User: The target is a BON domain-containing protein from Rhizobium, or possibly one domain of it: MKFGPDNYNHEERCSQGHSSASTIATIEAALSADPEIDSSAIEIRMLGPVVLLEGFITKAVDRDKAISLAAMIVGWENVHDRMLSRFPTQ

The starting binder is a nanobody: QVQLQESGGGLVQAGGSLRLSCAVSGITFSRAHMYWYRQAPGKQRELVAIIQSEGRTAYADSAKGRFTISRDNTKNTVYLQMDNLKPEDTAVYYCNAGLGDDDYWGQGTQVTVSS

The predicted pose of the binder on its target:
Amino acid sequence: MKFGPDNYNHEERCSQGHSSASTIATIEAALSADPEIDSSAIEIRMLGPVVLLEGFITKAVDRDKAISLAAMIVGWENVHDRMLSRFPTQ
Amino acid sequence: QVQLQESGGGLVQAGGSLRLSCAVSGITFSRAHMYWYRQAPGKQRELVAIIQSEGRTAYADSAKGRFTISRDNTKNTVYLQMDNLKPEDTAVYYCNAGLGDDDYWGQGTQVTVSS
């Protein structure tokens, strides 16, 4: 996994505008870069301009962190949380 | 017990309109996010529209500009107004509610759009 301007393979192709695939890839990279978030089971889908976060989180704090990272990219109004909790609490 | 009951499906000519309703009981509806999905024969189920508990909406590209999701929290009901219907809109439409970690589905209502 790469970070920074050269890791998404589209920086020179931004003339296409901001596609759903480009937005998803950017959010995936941001989630993967944060060592405090277990994003391995988080799924990202677009519905129009809205980012839909699906799948599973394993820690309660990861929900707010994932939402915040996506919102930094697309704005708070464009993030919808549909993640389910899959964590043992002891 | 949670129930989601869809209604309003049927047969309609292309260019026509239908309004689907989904009555919800057994949950705090005002806190639930509501969804419409559809599944055509031989295809994967697809998300069509979202209305969040606070009223924000989003639509799939195939529905944008033709479908309108709305909710009435006094009636615990979510609606899908479908205008300018096309044969490719033919599907079973499912109401879905998300509340916290809970995910509830209706049984679906058939929409058939004839040429």

Where do they meet?

Reply: The site lies mainly on the target's strands and loops. The binder's His33, Tyr35, Ile50 and Gln52 gather around target His80, while its Tyr35, Tyr37, Asn96 and Asp103 meet target Arg82. Binder Leu47, Ile50 and Ala58 touch target Leu47, and binder Asp101 forms a salt bridge with the target's helical Arg63. Numbering is sequential along each chain, not by an antibody scheme.

All structures and outcomes here come from a structural model, so they are plausible but untested predictions.

User: Would the binder bind better or worse with isoleucine in place of its Gln52 and serine in place of its Asp103?

Reply: Worse, the model suggests. Gln52 in CDR2 hydrogen-bonds to target His80, and Asp103 in CDR3 forms a salt bridge with target Arg82. Neither replacement can make the same bond, but the variant has no reliable placement, and the two effects cannot be separated.

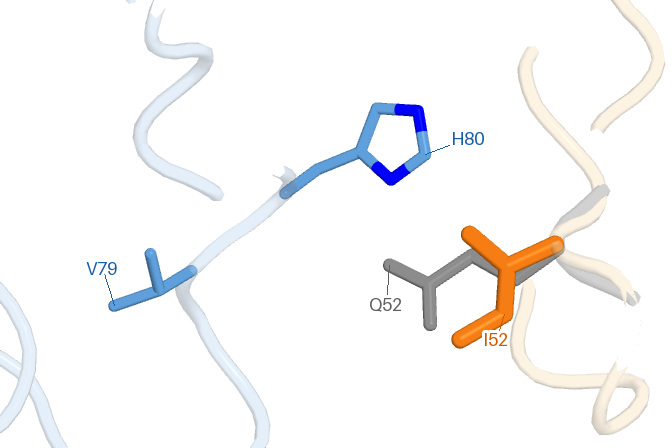
Isoleucine in place of Gln52, overlaid on the earlier pose near target Val79 and His80, with the old side chain gray, the new one orange and target residues blue. Dashes in these pictures mark polar contacts in a single prediction; a bond that most other predictions lack is treated as absent in the text.

User: How does tyrosine in place of Asn96 look for binding?

Reply: Poor; predicted binding deteriorates. This CDR3 asparagine hydrogen-bonds to target Arg82. With tyrosine the model cannot settle on a complex, perhaps because the ring is too large for that spot.

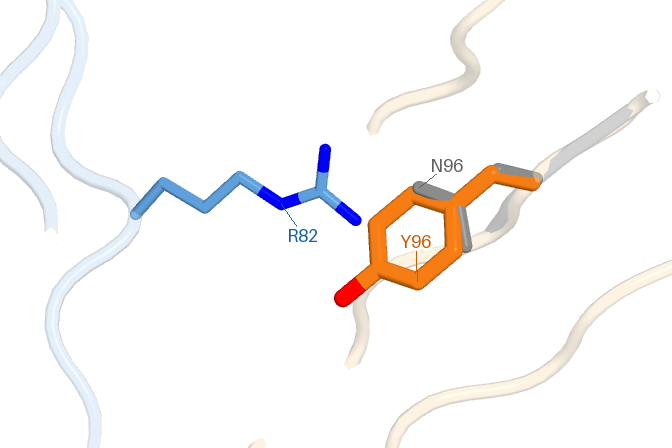
Tyrosine in place of Asn96, overlaid on the earlier pose near target Arg82.

User: Should I expect glutamine in place of Ile50 to boost binding?

Reply: No, expect a decline. Ile50 in CDR2 rests against target Leu47 and His80. The variant's position is uncertain, but a polar amide is probably a poor substitute for that hydrophobic contact.

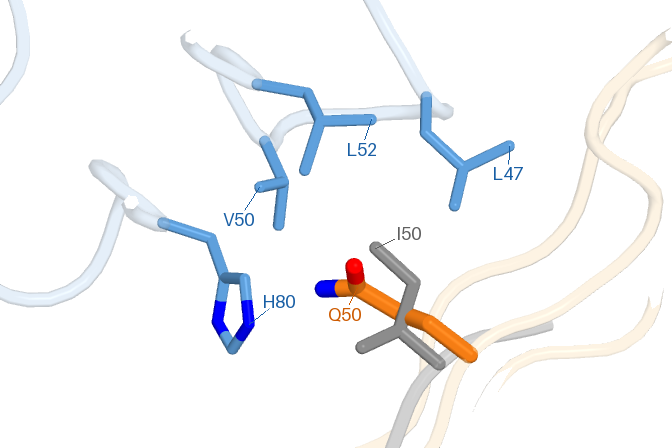
Glutamine in place of Ile50, with target Leu47, Val50, Leu52 and His80.

User: Does glycine in place of Ile50, with phenylalanine in place of Arg56, reduce the binder's hold?

Reply: Yes, the predicted hold is reduced, and no convincing complex emerges. Glycine removes the side chain touching target Leu47 and His80, while phenylalanine replaces a CDR2 arginine lying against target Glu77. Either substitution could be responsible.

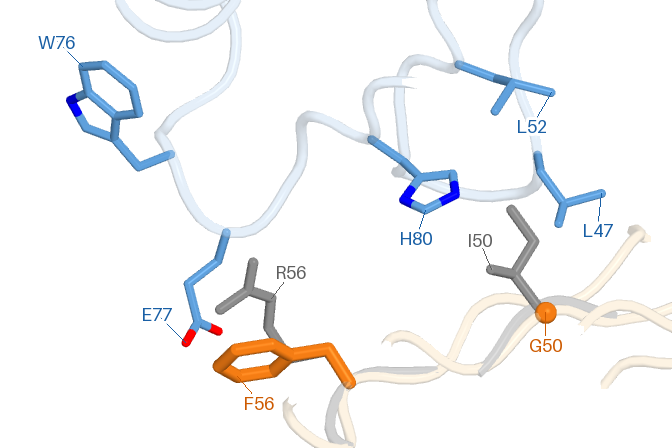
Glycine at 50 and phenylalanine at 56, overlaid on the earlier pose near target Leu47, Leu52, Trp76, Glu77 and His80.

User: Does glutamate in place of Tyr35, with asparagine in place of Arg56, strengthen binding?

Reply: No, modelled binding gets weaker. Tyr35 in CDR1 hydrogen-bonds to target His80 and touches both it and Arg82. This step gives up that ring and the long arginine beside target Glu77 together, leaving no dependable pose to show which matters more.

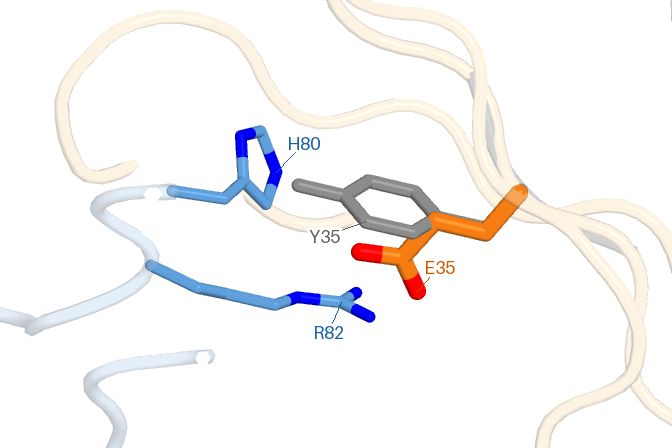
Glutamate in place of Tyr35, overlaid on the earlier pose near target His80 and Arg82.

User: Does glutamine in place of Ile50, with phenylalanine in place of Gln52, bring stronger binding than the best design so far?

Reply: No, predicted binding weakens, with the binder's placement unclear. Both original residues contact target His80, and phenylalanine cannot keep Gln52's hydrogen bond. Glutamine at 50 is already unfavorable alone, so this says little about phenylalanine.

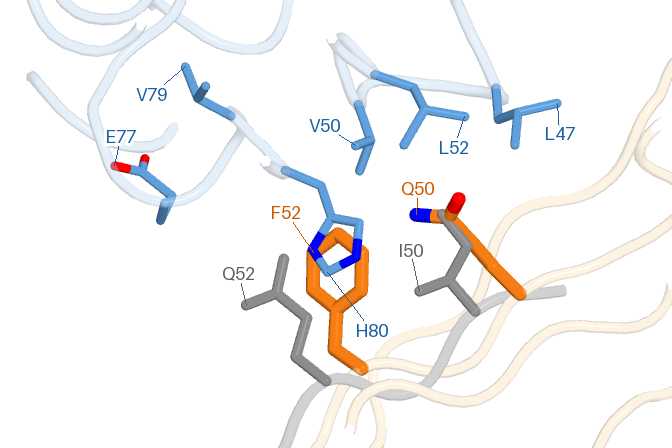
Glutamine at 50 and phenylalanine at 52, with target Leu47, Val50, Leu52, Glu77, Val79 and His80.

User: Would binding be better or worse with isoleucine in place of Ala58?

Reply: Far better, by prediction. This CDR2 alanine touches target Leu47 and Val50, and isoleucine reaches Pro49 as well. The binder shifts, bringing its Tyr35 and Leu47 against target Leu52 and its Ile50 against target Val50, although its Tyr59 loses a backbone hydrogen bond to target Gly48. Fuller coverage of this hydrophobic patch probably explains the gain. The substitution is carried forward.

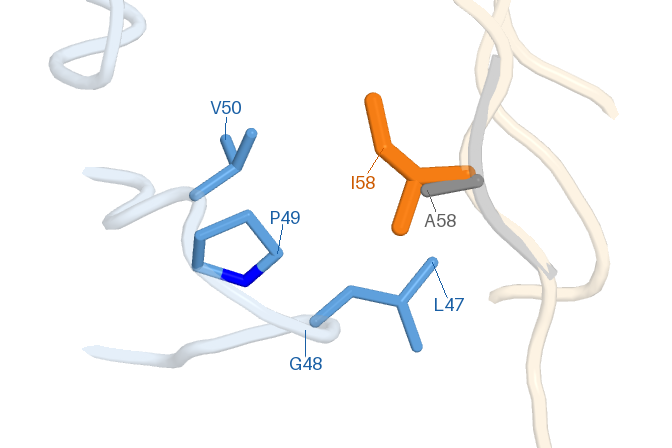
Isoleucine in place of Ala58, with the old binder overlaid on the new pose near target Leu47, Gly48, Pro49 and Val50.

User: How does phenylalanine in place of Tyr35 look?

Reply: Very poor; predicted binding falls far below the best design so far. Tyr35 now lies against target Leu52, His80 and Arg82, and hydrogen-bonds to His80. Removing only its hydroxyl leaves no trustworthy pose, suggesting that the hydrogen bond matters.

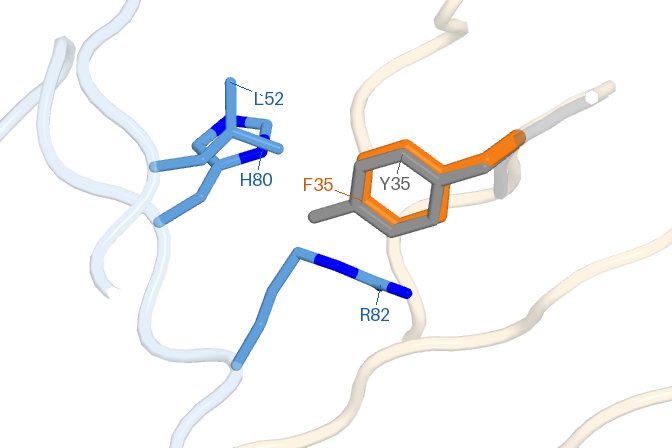
Phenylalanine in place of Tyr35, overlaid on the earlier pose near target Leu52, His80 and Arg82.

User: Should I expect a boost from tryptophan in place of Tyr35?

Reply: No, expect a steep decline, with no clear binding arrangement. Tryptophan can donate a hydrogen bond, but from a different position on a bulkier ring, so it probably cannot reproduce tyrosine's fit against target His80.

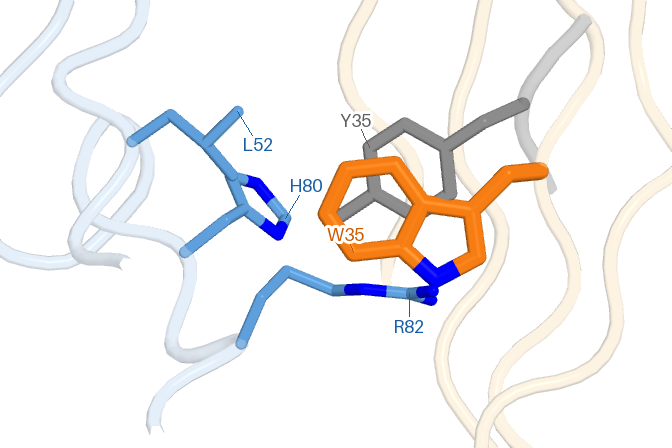
Tryptophan in place of Tyr35, with target Leu52, His80 and Arg82.

User: Does tryptophan in place of Arg56 reduce the hold?

Reply: Yes, the computed hold is greatly reduced. In the best design so far, Arg56 hydrogen-bonds to target Asn78. The variant cannot be placed with confidence, and a rigid ring may be unable to reach that loop as flexible arginine does.

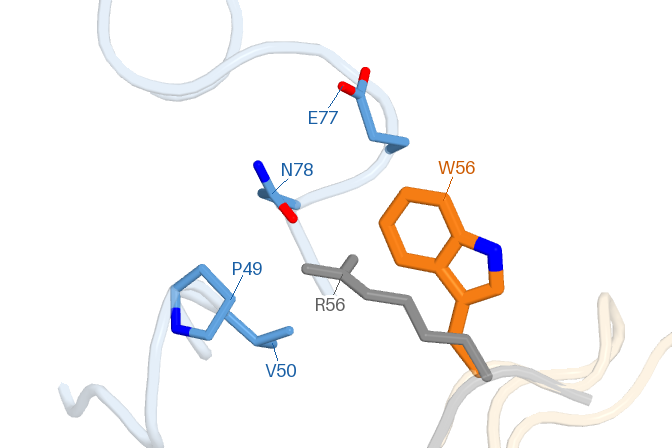
Tryptophan in place of Arg56, overlaid on the earlier pose near target Pro49, Val50, Glu77 and Asn78.

User: Does arginine in place of Tyr59 strengthen binding?

Reply: No, predicted binding gets much weaker. This CDR2 tyrosine only grazes target Leu47, and arginine just brushes Leu47 and Gly48. The losses lie elsewhere: binder Tyr35 stops packing against target Leu52 and His80, and binder Leu47 leaves target Leu52. The ring may help support the binding surface indirectly.

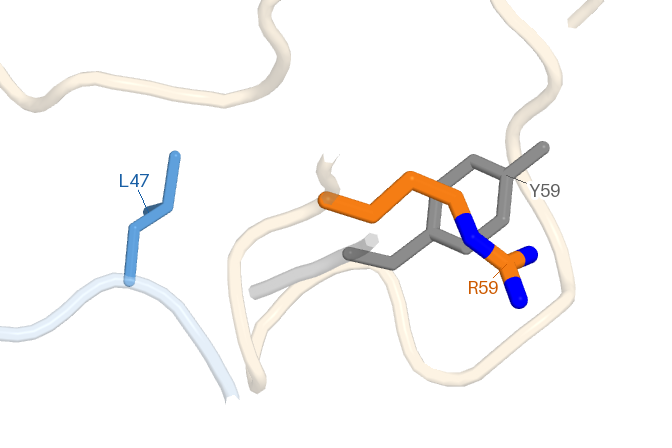
Arginine in place of Tyr59, with target Leu47.

User: Does valine in place of His33 bring stronger binding than the best design so far?

Reply: No, modelled binding weakens sharply. His33 in CDR1 rests against target His80. Valine yields no well-defined complex, possibly because it is too short to replace that ring contact.

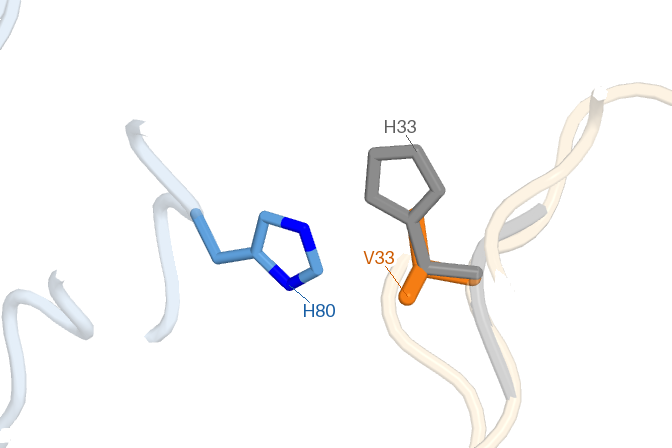
Valine in place of His33, overlaid on the earlier pose near target His80.

User: Would binding be better or worse with isoleucine in place of Asp103?

Reply: Better, the model predicts. Aspartate forms a salt bridge with target Arg82 and touches Leu84, whereas isoleucine packs against Arg82. Binder Asp101 gains contact with target Arg63 but loses its hydrogen bonds to Ser85, and binder Tyr35 loses contact with target Leu52.

An exposed salt bridge competes with water, so nonpolar contact along the arginine may be worth more, though these mixed changes do not settle the cause. Ile103 is carried forward.

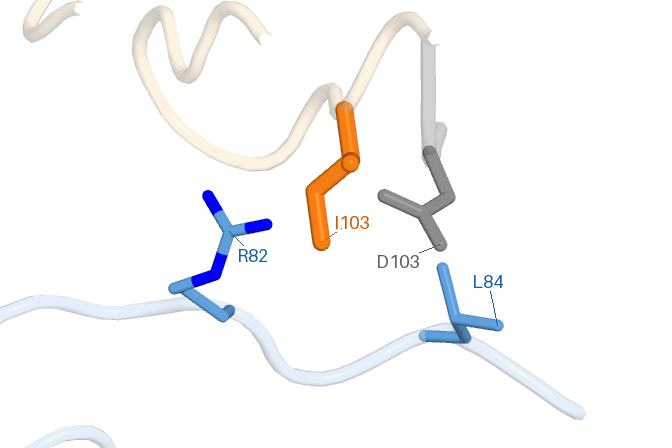
Isoleucine in place of Asp103, with target Arg82 and Leu84.

User: How does leucine in place of Ile58 look?

Reply: Very poor; predicted binding deteriorates greatly. Isoleucine here sits against target Leu47 and Val50. Leucine touches Pro49 and Val50 but misses Leu47, and binder Ile50 loses contact with target Val50. The two side chains are the same size, so where they branch appears to matter.

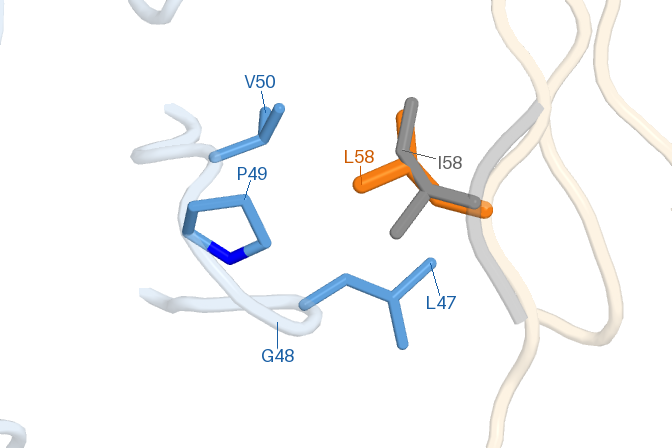
Leucine in place of Ile58, with target Leu47, Gly48, Pro49 and Val50.

User: Should I expect phenylalanine in place of Tyr59 to boost binding?

Reply: No, expect little change. Either ring only skims target Leu47, so the hydroxyl seems dispensable here. The best design so far keeps tyrosine.

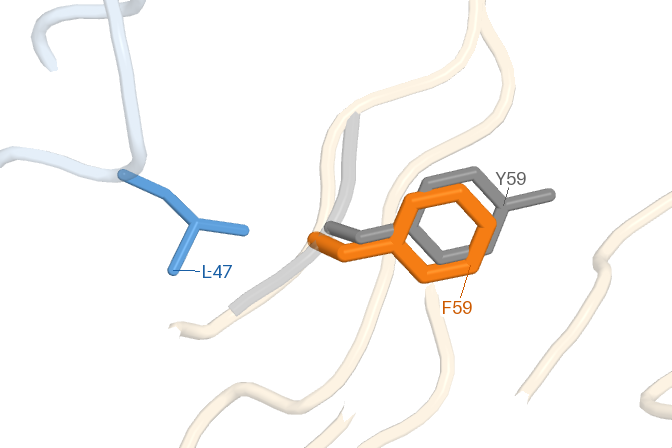
Phenylalanine in place of Tyr59, with target Leu47.

User: Does glutamate in place of Gln52, with asparagine in place of the binder's Glu54, reduce the hold?

Reply: No, the predicted hold becomes firmer. Glu52 keeps glutamine's packing and hydrogen bonding with target His80 but drops a hydrogen bond to the backbone of target Glu77. Binder Ile50 also loses contact with target Val50, and neither residue at CDR2 position 54 steadily touches the target.

A carboxylate may partner histidine well, but the contacts do not explain the gain, and neither substitution is tested alone. Both are carried forward.

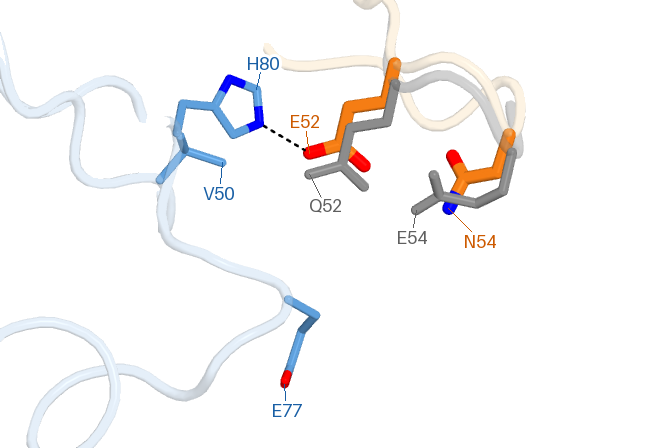
Glutamate at 52 and asparagine at 54, with target Val50, Glu77 and His80.

User: Does leucine in place of Arg56 strengthen binding?

Reply: No, computed binding gets much weaker. Arg56 now hydrogen-bonds to target Asn78 and the backbone of Glu77, while leucine makes no lasting contact. This loop seems to need a long hydrogen-bond donor.

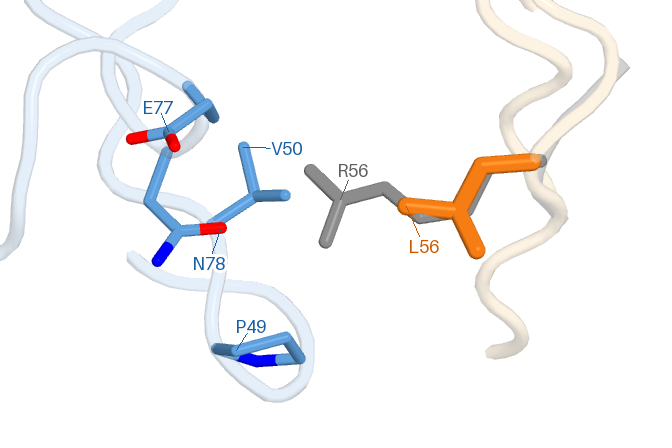
Leucine in place of Arg56, with target Pro49, Val50, Glu77 and Asn78.

User: With Glu52 and Asn54 present, does phenylalanine in place of Tyr59 bring stronger binding?

Reply: No; predicted binding roughly matches the best design so far. Both rings again make only glancing contact with target Leu47, and tyrosine stays.

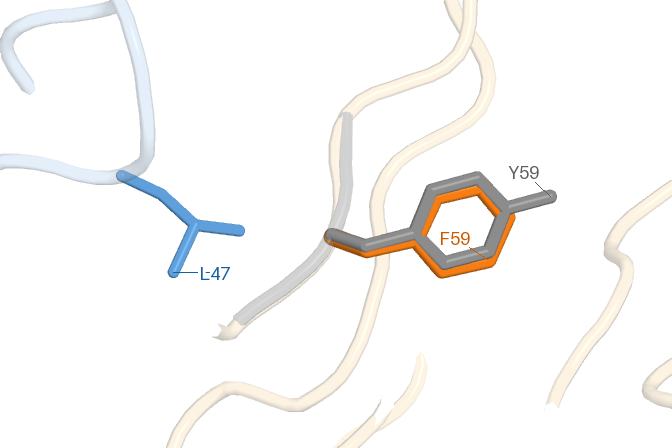
Phenylalanine in place of Tyr59, with target Leu47.

User: Would binding be better or worse with alanine in place of Gly98?

Reply: Neither; it is expected to be similar. Both residues at this CDR3 position scarcely reach target Arg82. Binder Tyr37 gains packing against Arg82, but binder Asp101 comes near the like-charged target Asp81, and the effects may cancel. Glycine stays.

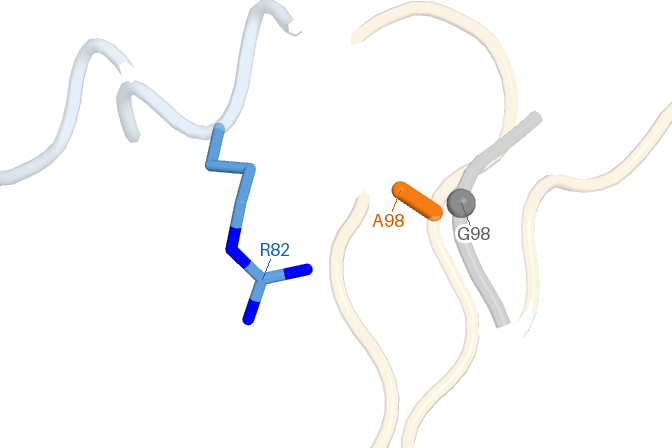
Alanine in place of Gly98, with target Arg82.

User: Which design is best overall?

Reply: The one carrying Glu52, Asn54, Ile58 and Ile103. It is predicted to bind far better than the start, with a confidently modelled interface.

Its sequence is: QVQLQESGGGLVQAGGSLRLSCAVSGITFSRAHMYWYRQAPGKQRELVAIIESNGRTIYADSAKGRFTISRDNTKNTVYLQMDNLKPEDTAVYYCNAGLGDDIYWGQGTQVTVSS

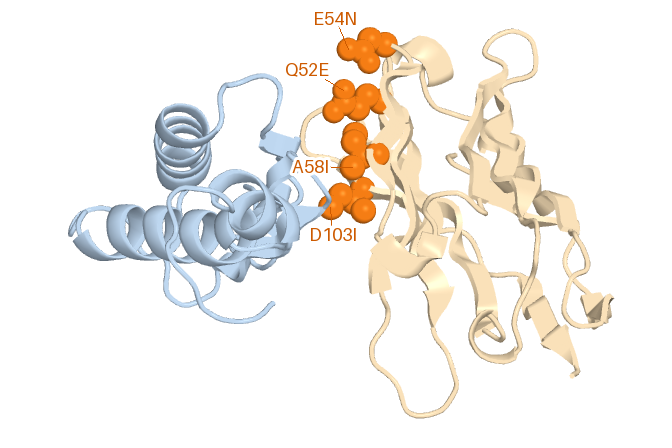
The whole final complex, with the target pale blue, the binder pale orange and side chains that differ from the start as orange spheres.

User: What does this target want from a binder?

Reply: The predictions favor hydrophobic side chains over the target's Leu47, Pro49, Val50 and Leu52, especially isoleucine at binder positions 58 and 50. Around target His80 they favor His33, Tyr35 with its hydroxyl, and a hydrogen-bonding residue at 52, best seen as glutamate accompanied by Asn54.

Target Arg82 takes hydrogen bonds from binder Tyr37 and Asn96 and nonpolar contact from Ile103. Binder Arg56 secures the target's Glu77 and Asn78 loop, and Asp101 pairs with target Arg63, though Asp101 and Tyr37 are never varied.

The predictions argue against replacing Tyr35 or Arg56, and against valine at 33, glutamine at 50, leucine at 58, arginine at 59 or tyrosine at 96. They tolerate phenylalanine at 59 and alanine at 98, but in the main contacts even a close chemical relative can cost much of the predicted binding.